Substitutions in an antibody Fv modelled against antitoxin HipB

The target is the antitoxin HipB from Gammaproteobacteria.

Target sequence: MVITTAKMLSHVIREFRYQGDLSQTDVAKLSGTTQARISAFENEPERTKLETLFKILAGLELELIVQPRKKSSDTARSIKEPTATYDDDEAW

Starting Fv, with VH and VL each numbered sequentially: VH: EVQLVQSGAEVKKPGSSVKVSCKASGYTFTSYYISWVRQAPGQGLEWMGEIEPSSGTTYYAQKFQGRVTITADESTSTAYMELSSLRSEDTAVYYCARSQTYLRLTLRYWGQGTLVTVSS VL: NFMLTQPHSVSESPGKTVTISCTRSSGNIGSDNVQWYQQRPGSAPTTVIYRNILRMSGVPDRFSGSIDSSSNSASLTISGLKTEDEADYYCQSADRSRYIAVFGGGTKLTVL

Backbone model:
Amino acid sequence: MVITTAKMLSHVIREFRYQGDLSQTDVAKLSGTTQARISAFENEPERTKLETLFKILAGLELELIVQPRKKSSDTARSIKEPTATYDDDEAW
Amino acid sequence: EVQLVQSGAEVKKPGSSVKVSCKASGYTFTSYYISWVRQAPGQGLEWMGEIEPSSGTTYYAQKFQGRVTITADESTSTAYMELSSLRSEDTAVYYCARSQTYLRLTLRYWGQGTLVTVSS
Amino acid sequence: NFMLTQPHSVSESPGKTVTISCTRSSGNIGSDNVQWYQQRPGSAPTTVIYRNILRMSGVPDRFSGSIDSSSNSASLTISGLKTEDEADYYCQSADRSRYIAVFGGGTKLTVL
């Protein structure tokens, strides 16, 4: 899964919490933080300190993988077929 | 509320097979694994295997490999455990338990158990 | 493969605190989550602790789980013991590389 925004990250991480049948309080206990900070991360992730993010990831046994973005350079084959040109998604 | 309701007690002869059912309710059946655990009289708990109902993928303890078959029926929200070539030492209470799909082998909800007695 | 070793039995008086140990024979206790199950006579097991420290809904806060890396063990601690706590207790972990569950041998708790 490719994650490009803080909102997308918080949504994906919340889905892992649901799959584990975990309350926000449970994640707080596992992560060594407070339920309020878990709620804040899930609702306003852009305000969350990176330290808190990595505590949440550790408590949920998740990790981040950082890799170069794939450019939308697989574009128009204008000479072989009807062009279905995708806009470059430079900021998904 | 999550419930796992198992089929009733069975008496079997050596060499036969038994098939125990486990009907799940109170949650989305395909979102969780079902484990099977047995307990011989006066003994501890012994894990037999589990199934991912969405894919039918199974995992078995080596001791039971070749004798146990675990299946699931999504349309009835029911898992089954079949143990073949029964011996007297297979006399036990057989439990199903719900396991997480993420962080697997965390058994949070248990069925009531099914006594299987193997006697000649 | 690893084993989980529990004492065969423990006993203690009502109102006191008991700790049931669960020692892992190889690898690190912290590598895989530990569950604790309570089984009263004639009944199915019930989960009291999962993921090392989390209580199941309805389990009193006098039940707690912990991990000790130095002794390579997990512990179930029951404070304020009550007679209804008399049961068999099993720890359980996973061998994720072999995708199997590993149970401890069980501990009979007697409340005298």
């Amino acid at each position: 899964m490719v994650i490009t925004t803080a909102k997308m990250l918080s949504h994906v991480i919340r889905e892992f919490r649901y799959q584990g049948d975990l309350s926000q309080t449970d994640v707080a206990k596992l992560s060594g933080t407070t339920q309020a900070r878990i709620s804040a991360f899930e609702n306003e992730p852009e305000r969350t300190k990176l330290e808190t993010l990595f505590k949440i990831l550790a408590g949920l046994e998740l990790e981040l993988i950082v890799q170069p973005r794939k450019k939308s350079s697989d574009t128009a084959r204008s000479i072989k077929e009807p062009t279905a040109t995708y806009d470059d998604d430079e900021a998904w | 509320e999550v419930q796992l309701v198992q089929s009733g007690a069975e008496v079997k002869k050596p060499g036969s097979s038994v098939k125990v059912s486990c009907k799940a309710s109170g949650y989305t059946f395909t979102s969780y694994y079902i484990s099977w655990v047995r307990q011989a009289p006066g003994q501890g708990l012994e894990w037999m295997g589990e199934i991912e109902p969405s894919s039918g993928t199974t995992y078995y303890a080596q001791k039971f490999q070749g004798r146990v078959t675990i299946t699931a029926d999504e349309s009835t929200s029911t898992a089954y455990m079949e143990l073949s070539s029964l011996r007297s030492e297979d006399t036990a209470v057989y439990y199903c338990a719900r396991s997480q799909t993420y962080l697997r082998l965390t058994l949070r909800y248990w069925g009531q158990g099914t006594l299987v007695t193997v006697s000649s | 493969n690893f084993m989980l070793t529990q004492p065969h039995s423990v006993s203690e008086s009502p109102g006191k605190t008991v700790t049931i140990s669960c020692t892992r024979s190889s690898g690190n206790i912290g590598s895989d989550n530990v569950q604790w199950y309570q089984q009263r006579p004639g009944s199915a097991p019930t989960t009291v602790i999962y993921r090392n420290i989390l209580r199941m809904s309805g389990v009193p806060d006098r039940f707690s789980g912990s991990i000790d890396s130095s002794s390579n063990s997990a512990s179930l601690t029951i404070s304020g013991l009550k007679t209804e706590d008399e049961a068999d207790y099993y720890c359980q972990s996973a061998d994720r590389s072999r995708y199997i569950a590993v149970f401890g041998g069980g501990t009979k708790l007697t409340v005298l």

All structures and effects on binding described here are computed estimates, presumably reasonable but never measured.

The first mutant is VH Y33M/R108L. Y33, in CDR-H1, has no stable contact with HipB, whereas R108, in CDR-H3, forms a salt bridge with target D21 and hydrogen-bonds to the backbone of target G20 and D21. With these substitutions, the starting sequence is predicted to be outperformed as a binder, and the mutant becomes the parent sequence. M33 remains out of contact, and L108 rests against D21. Elsewhere, VH Q100 and Y102 gain contact with target G20 and Q19 respectively, VL Y50 bonds to the D21 backbone, and VL R96 loses its salt bridge with target E61. Since VH R98 already pairs with D21, a further arginine may be less useful there than a compact leucine, although neither substitution is tested alone.

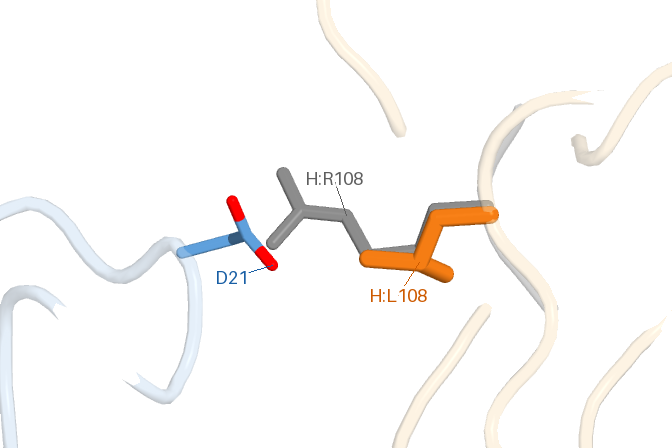
VH R108L beside target D21, with the old binder laid onto the new pose and the old side chain in gray, the new one in orange and the target in blue. Here and below, any dashes link polar atoms that lie close in one sampled model; only those that persist from model to model count as bonds in the text.

VL R51S/L54Y alters CDR-L2, where R51 pairs with target E61 and hydrogen-bonds to the backbone of target G59, and L54 lies against the target's helical residues D26, K29 and L30. The model suggests that affinity ends up far lower than before, so the parent sequence is kept. The mutant cannot be placed reliably on HipB. Serine lacks the reach and charge of arginine, and tyrosine may be too large for the leucine's site; either could be responsible.

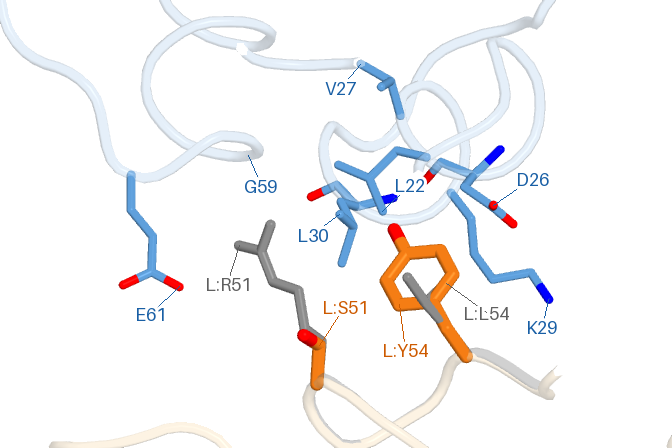
VL R51S/L54Y laid onto the parent's pose, with target L22, D26, V27, K29, L30, G59 and E61.

VL Y50L replaces a framework tyrosine that hydrogen-bonds to the backbone of target D21 and leans on target L22. For this mutant, binding is expected to be stronger than that of the parent sequence, and the substitution is carried forward. L50 only grazes target G20, D21 and L22, so the contacts do not explain the gain. Possibly a smaller side chain lets this target loop settle more comfortably against the Fv.

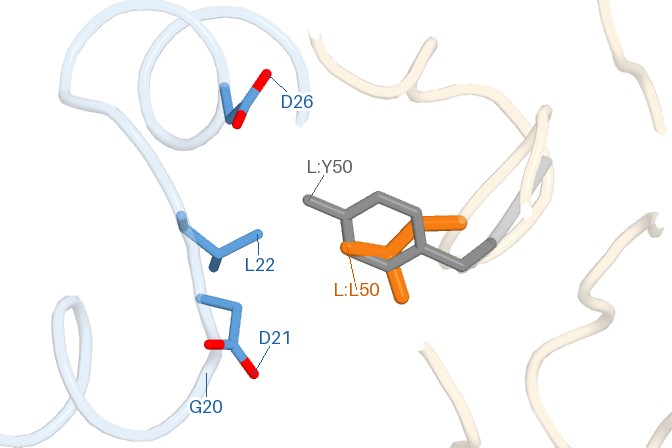
VL Y50L with target G20, D21, L22 and D26.

VL L54F puts an aromatic ring in place of the leucine that sits against target D26, K29 and L30. In the prediction, the mutant looks like a large step backward and is dropped. No dependable model of the complex emerges. With VL R51 intact, the loss can be assigned to position 54, and it suggests that this helical surface accommodates a branched aliphatic side chain better than a larger, flat ring.

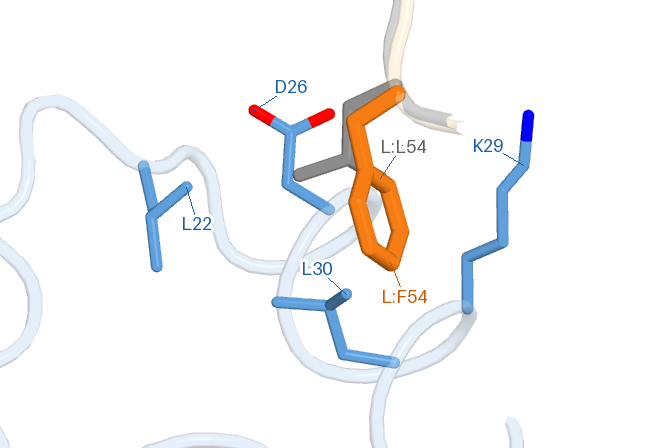
VL L54F laid onto the parent's pose, with target L22, D26, K29 and L30.

VH T101R/Y102I changes adjacent residues of CDR-H3. T101 only brushes target Q19, but Y102 lies against target F16, Q19 and L62 and hydrogen-bonds to the backbone of target L60. The mutant yields a large predicted loss of affinity, and the parent sequence stands. Its position on HipB is too uncertain for new contacts to be read. Isoleucine offers neither the ring nor the hydroxyl of tyrosine, which is a plausible cause, though the bulk and charge of R101 may contribute.

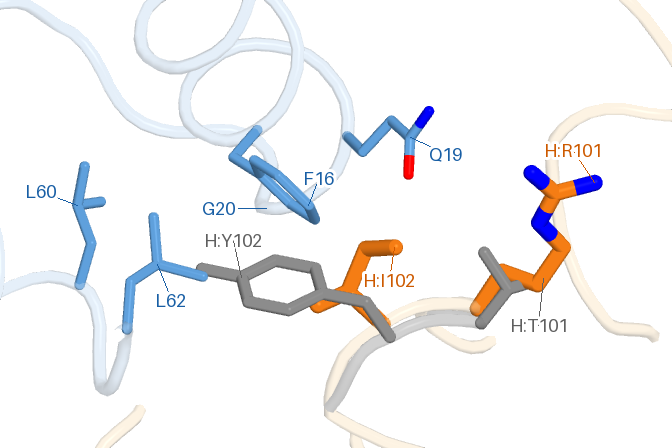
VH T101R/Y102I laid onto the parent's pose, with target F16, Q19, G20, L60 and L62.

The next mutant combines VH L107I in CDR-H3 with VL I100Y in CDR-L3. Neither original residue touches HipB consistently. According to the prediction, it binds better than the parent sequence, and both substitutions are retained. The new residues make no consistent contact either, which leaves the gain unexplained. An indirect effect on loop shape is conceivable from either position.

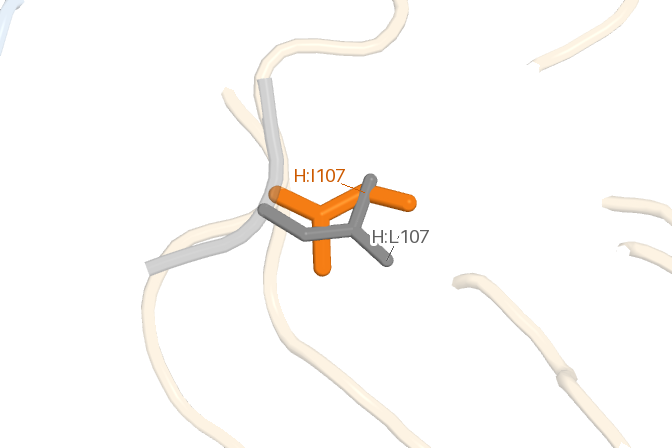
VH L107I, with no target residue close enough to be drawn.

VH T106I/Y109F also falls in CDR-H3, where T106 has no lasting contact with the target and Y109 just reaches target D21. Once these substitutions are made, the parent sequence is predicted to be the poorer binder, and the mutant takes its place. I106 stays out of contact, and F109 meets D21 as lightly as the tyrosine does. Both substitutions remove a hydroxyl and may improve packing within the Fv, but the interface itself offers no explanation.

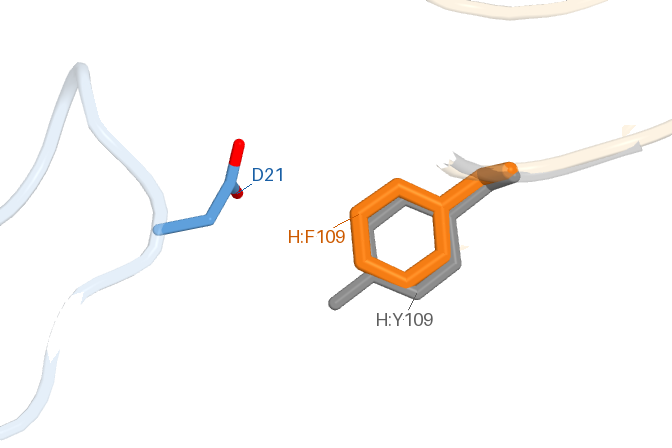
VH Y109F beside target D21.

VH Q100Y is next paired with VL L54A. Q100 rests on target G20 and hydrogen-bonds to its backbone and to target D21, while L54 covers target D26, K29 and L30. The model suggests that the pair leaves affinity much lower than before, and it is not adopted. No trustworthy binding arrangement is found. Tyrosine probably cannot reproduce the bonds of the glutamine amide, and alanine may be too short to cover the helix, but the effects cannot be separated.

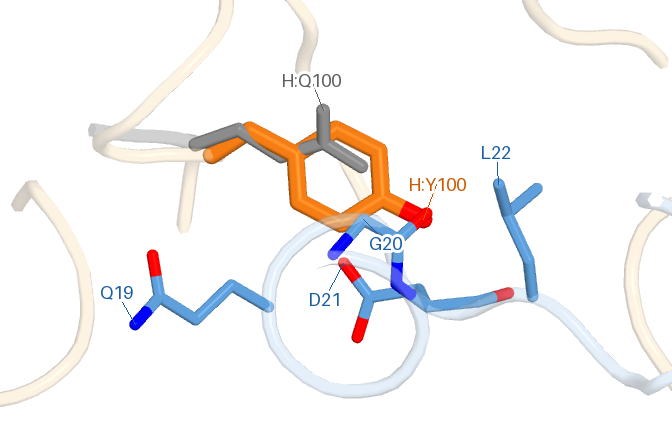
VH Q100Y laid onto the parent's pose, with target Q19, G20, D21 and L22.

VH T58A shortens a CDR-H2 residue that has no stable contact with HipB. Binding is expected to be about on par with that of the parent sequence, which keeps its threonine. A58 likewise stays clear of the target, and a contact gained between VL I53 and target L30 brings no evident benefit. The position appears to matter little, at least for so modest a change.

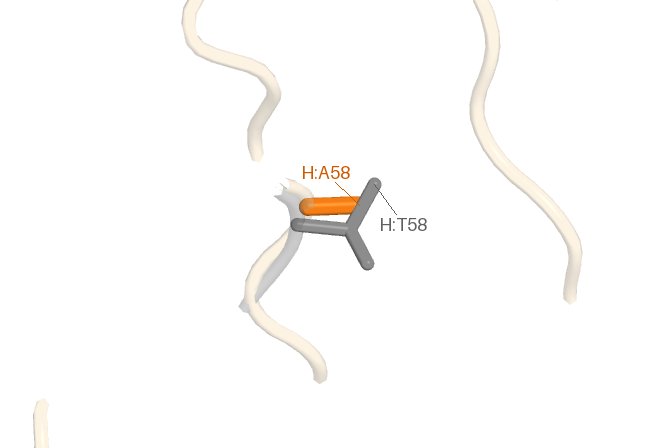
VH T58A, with no target residue near enough to be shown.

VL L50I/R51K exchanges neighbouring residues for close chemical relatives. L50 skims target G20, D21 and L22, and R51 bonds to target E61 and the backbone of target G59. As modelled, the mutant looks like a major setback, and the parent sequence is unchanged. The bound arrangement is again uncertain. Lysine keeps the charge but lacks the broad guanidinium group that may let arginine engage E61 and G59 together. This reading also fits the earlier serine mutant, although R51 is changed alone in neither case, and the β-branched I50 could be at fault here.

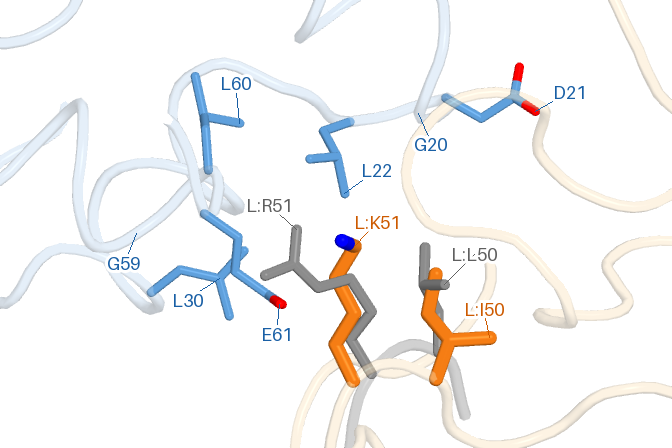
VL L50I/R51K with target G20, D21, L22, L30, G59, L60 and E61.

VH Y102F removes the hydroxyl from the tyrosine that contacts target F16, Q19 and L62 and bonds to the backbone of target L60. The result is a predicted loss of affinity, so the tyrosine stays. F102 still lies against F16 and Q19, but the bond to L60 and the contact with L62 are gone. The hydroxyl therefore seems to contribute a hydrogen bond that also holds the ring in place.

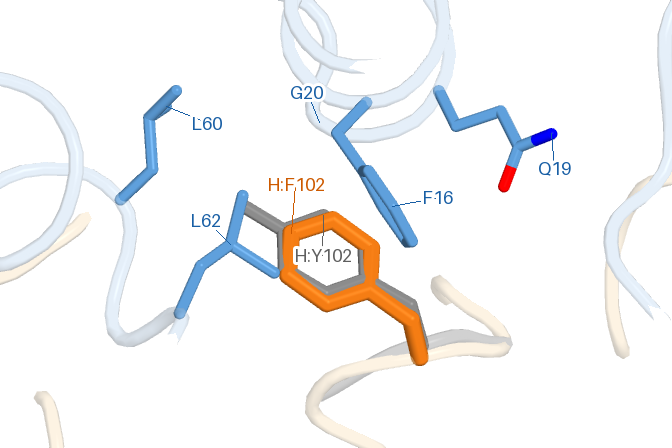
VH Y102F with target F16, Q19, G20, L60 and L62.

VH Q100N takes a methylene out of the glutamine that bonds to target D21 and the backbone of target G20. According to the prediction, this mutant binds worse than the parent sequence, and it is set aside. N100 bonds instead to the backbone of target Q19, and the backbone of VH S31 gains a hydrogen bond to Q19. The shorter amide apparently cannot reach its former partners, and the replacement bonds do not seem to compensate.

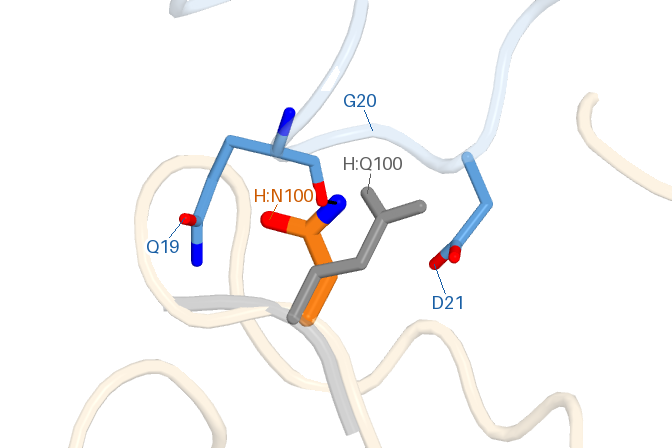
VH Q100N with target Q19, G20 and D21.

VH Q100R/L103N replaces the same glutamine at target G20 and D21, along with a leucine that rests against target E61. If both substitutions are made, the parent sequence is predicted to remain by far the better binder, and it is retained. R100 keeps the contacts with G20 but makes no bond to D21 despite its opposite charge, while N103 touches E61 and hydrogen-bonds to it. VH Y102 loses its hold on target L60 and L62 and bonds to the backbone of target F16 instead; VH F109 gains contact with D21, and VL R51 with target L30. Losing the D21 bond and disturbing Y102 may outweigh these additions, though neither substitution can be singled out.

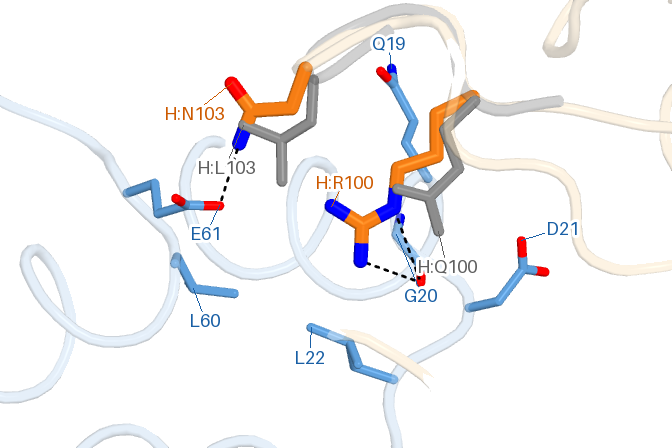
VH Q100R/L103N with target Q19, G20, D21, L22, L60 and E61.

VH Y102H introduces a smaller, more polar ring where tyrosine spans target F16, Q19 and L62 and bonds to the target L60 backbone. The model puts affinity far lower than before, and the substitution is discarded. H102 retains only the contact with F16. Taken with the milder predicted loss for phenylalanine, this suggests that the site rewards both a large hydrophobic ring and a hydroxyl at its tip.

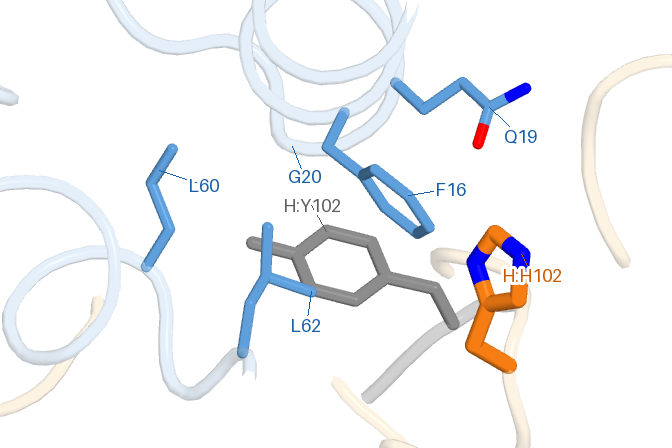
VH Y102H with target F16, Q19, G20, L60 and L62.

VH Q100S/L108K changes the glutamine bonded to target G20 and D21 and the leucine resting on D21. Binding is expected to be much weaker than that of the parent sequence, and neither substitution is kept. S100 has no lasting contact with HipB, and VH Y32 loses contact with target Q19. K108 lies against D21, forming a salt bridge and a hydrogen bond to its backbone, while VL R51 and I53 gain contact with target L30. Serine is probably too short to replace the glutamine, and, as with the starting arginine, a salt bridge from position 108 does not ensure better predicted binding.

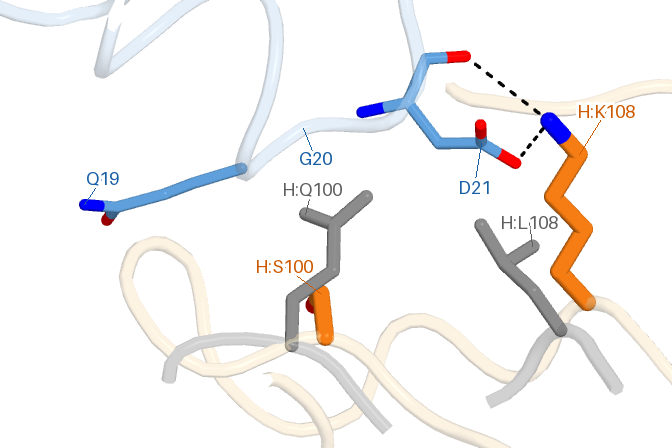
VH Q100S/L108K with target Q19, G20 and D21.

The best design overall carries VH Y33M/T106I/L107I/R108L/Y109F and VL Y50L/I100Y. It is predicted to bind far better than the starting Fv, and its interface is modelled with confidence.

Final sequence: VH: EVQLVQSGAEVKKPGSSVKVSCKASGYTFTSYMISWVRQAPGQGLEWMGEIEPSSGTTYYAQKFQGRVTITADESTSTAYMELSSLRSEDTAVYYCARSQTYLRLIILFWGQGTLVTVSS VL: NFMLTQPHSVSESPGKTVTISCTRSSGNIGSDNVQWYQQRPGSAPTTVILRNILRMSGVPDRFSGSIDSSSNSASLTISGLKTEDEADYYCQSADRSRYYAVFGGGTKLTVL

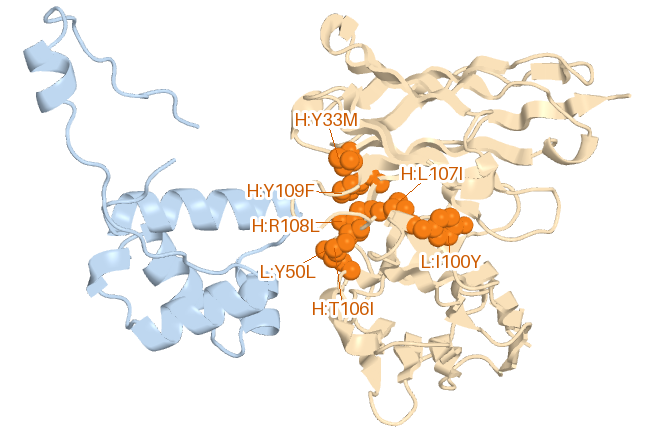
The whole final complex, with HipB in pale blue, the Fv in pale orange and the side chains that differ from the start as orange spheres.

The predictions favor a binder that grips the HipB loops around D21 and E61 and covers the adjoining helices. The clearest preferences are for tyrosine at VH 102, lying against target F16, Q19 and L62 and bonding to the L60 backbone; glutamine at VH 100, long enough to bond to target G20 and D21; and leucine at VL 54, against target D26, K29 and L30. Arginine at VL 51, engaging target E61 and G59, also appears preferred, though only paired substitutions support this. Around these positions, VH R98 supplies a positive partner for target D21, VH L108 gives that residue a nonpolar contact, VH Y32 meets target Y18 and Q19, and VH L103 and VL N33 engage target E61.

Leucine is favored over tyrosine at VL 50, and some changes with little or no target contact accompany predicted gains. The predictions argue against an aromatic ring at VL 54, a shorter or bulkier side chain at VH 100, and loss of the hydroxyl or a smaller ring at VH 102. They also caution against trading these established contacts for new hydrogen bonds or salt bridges nearby.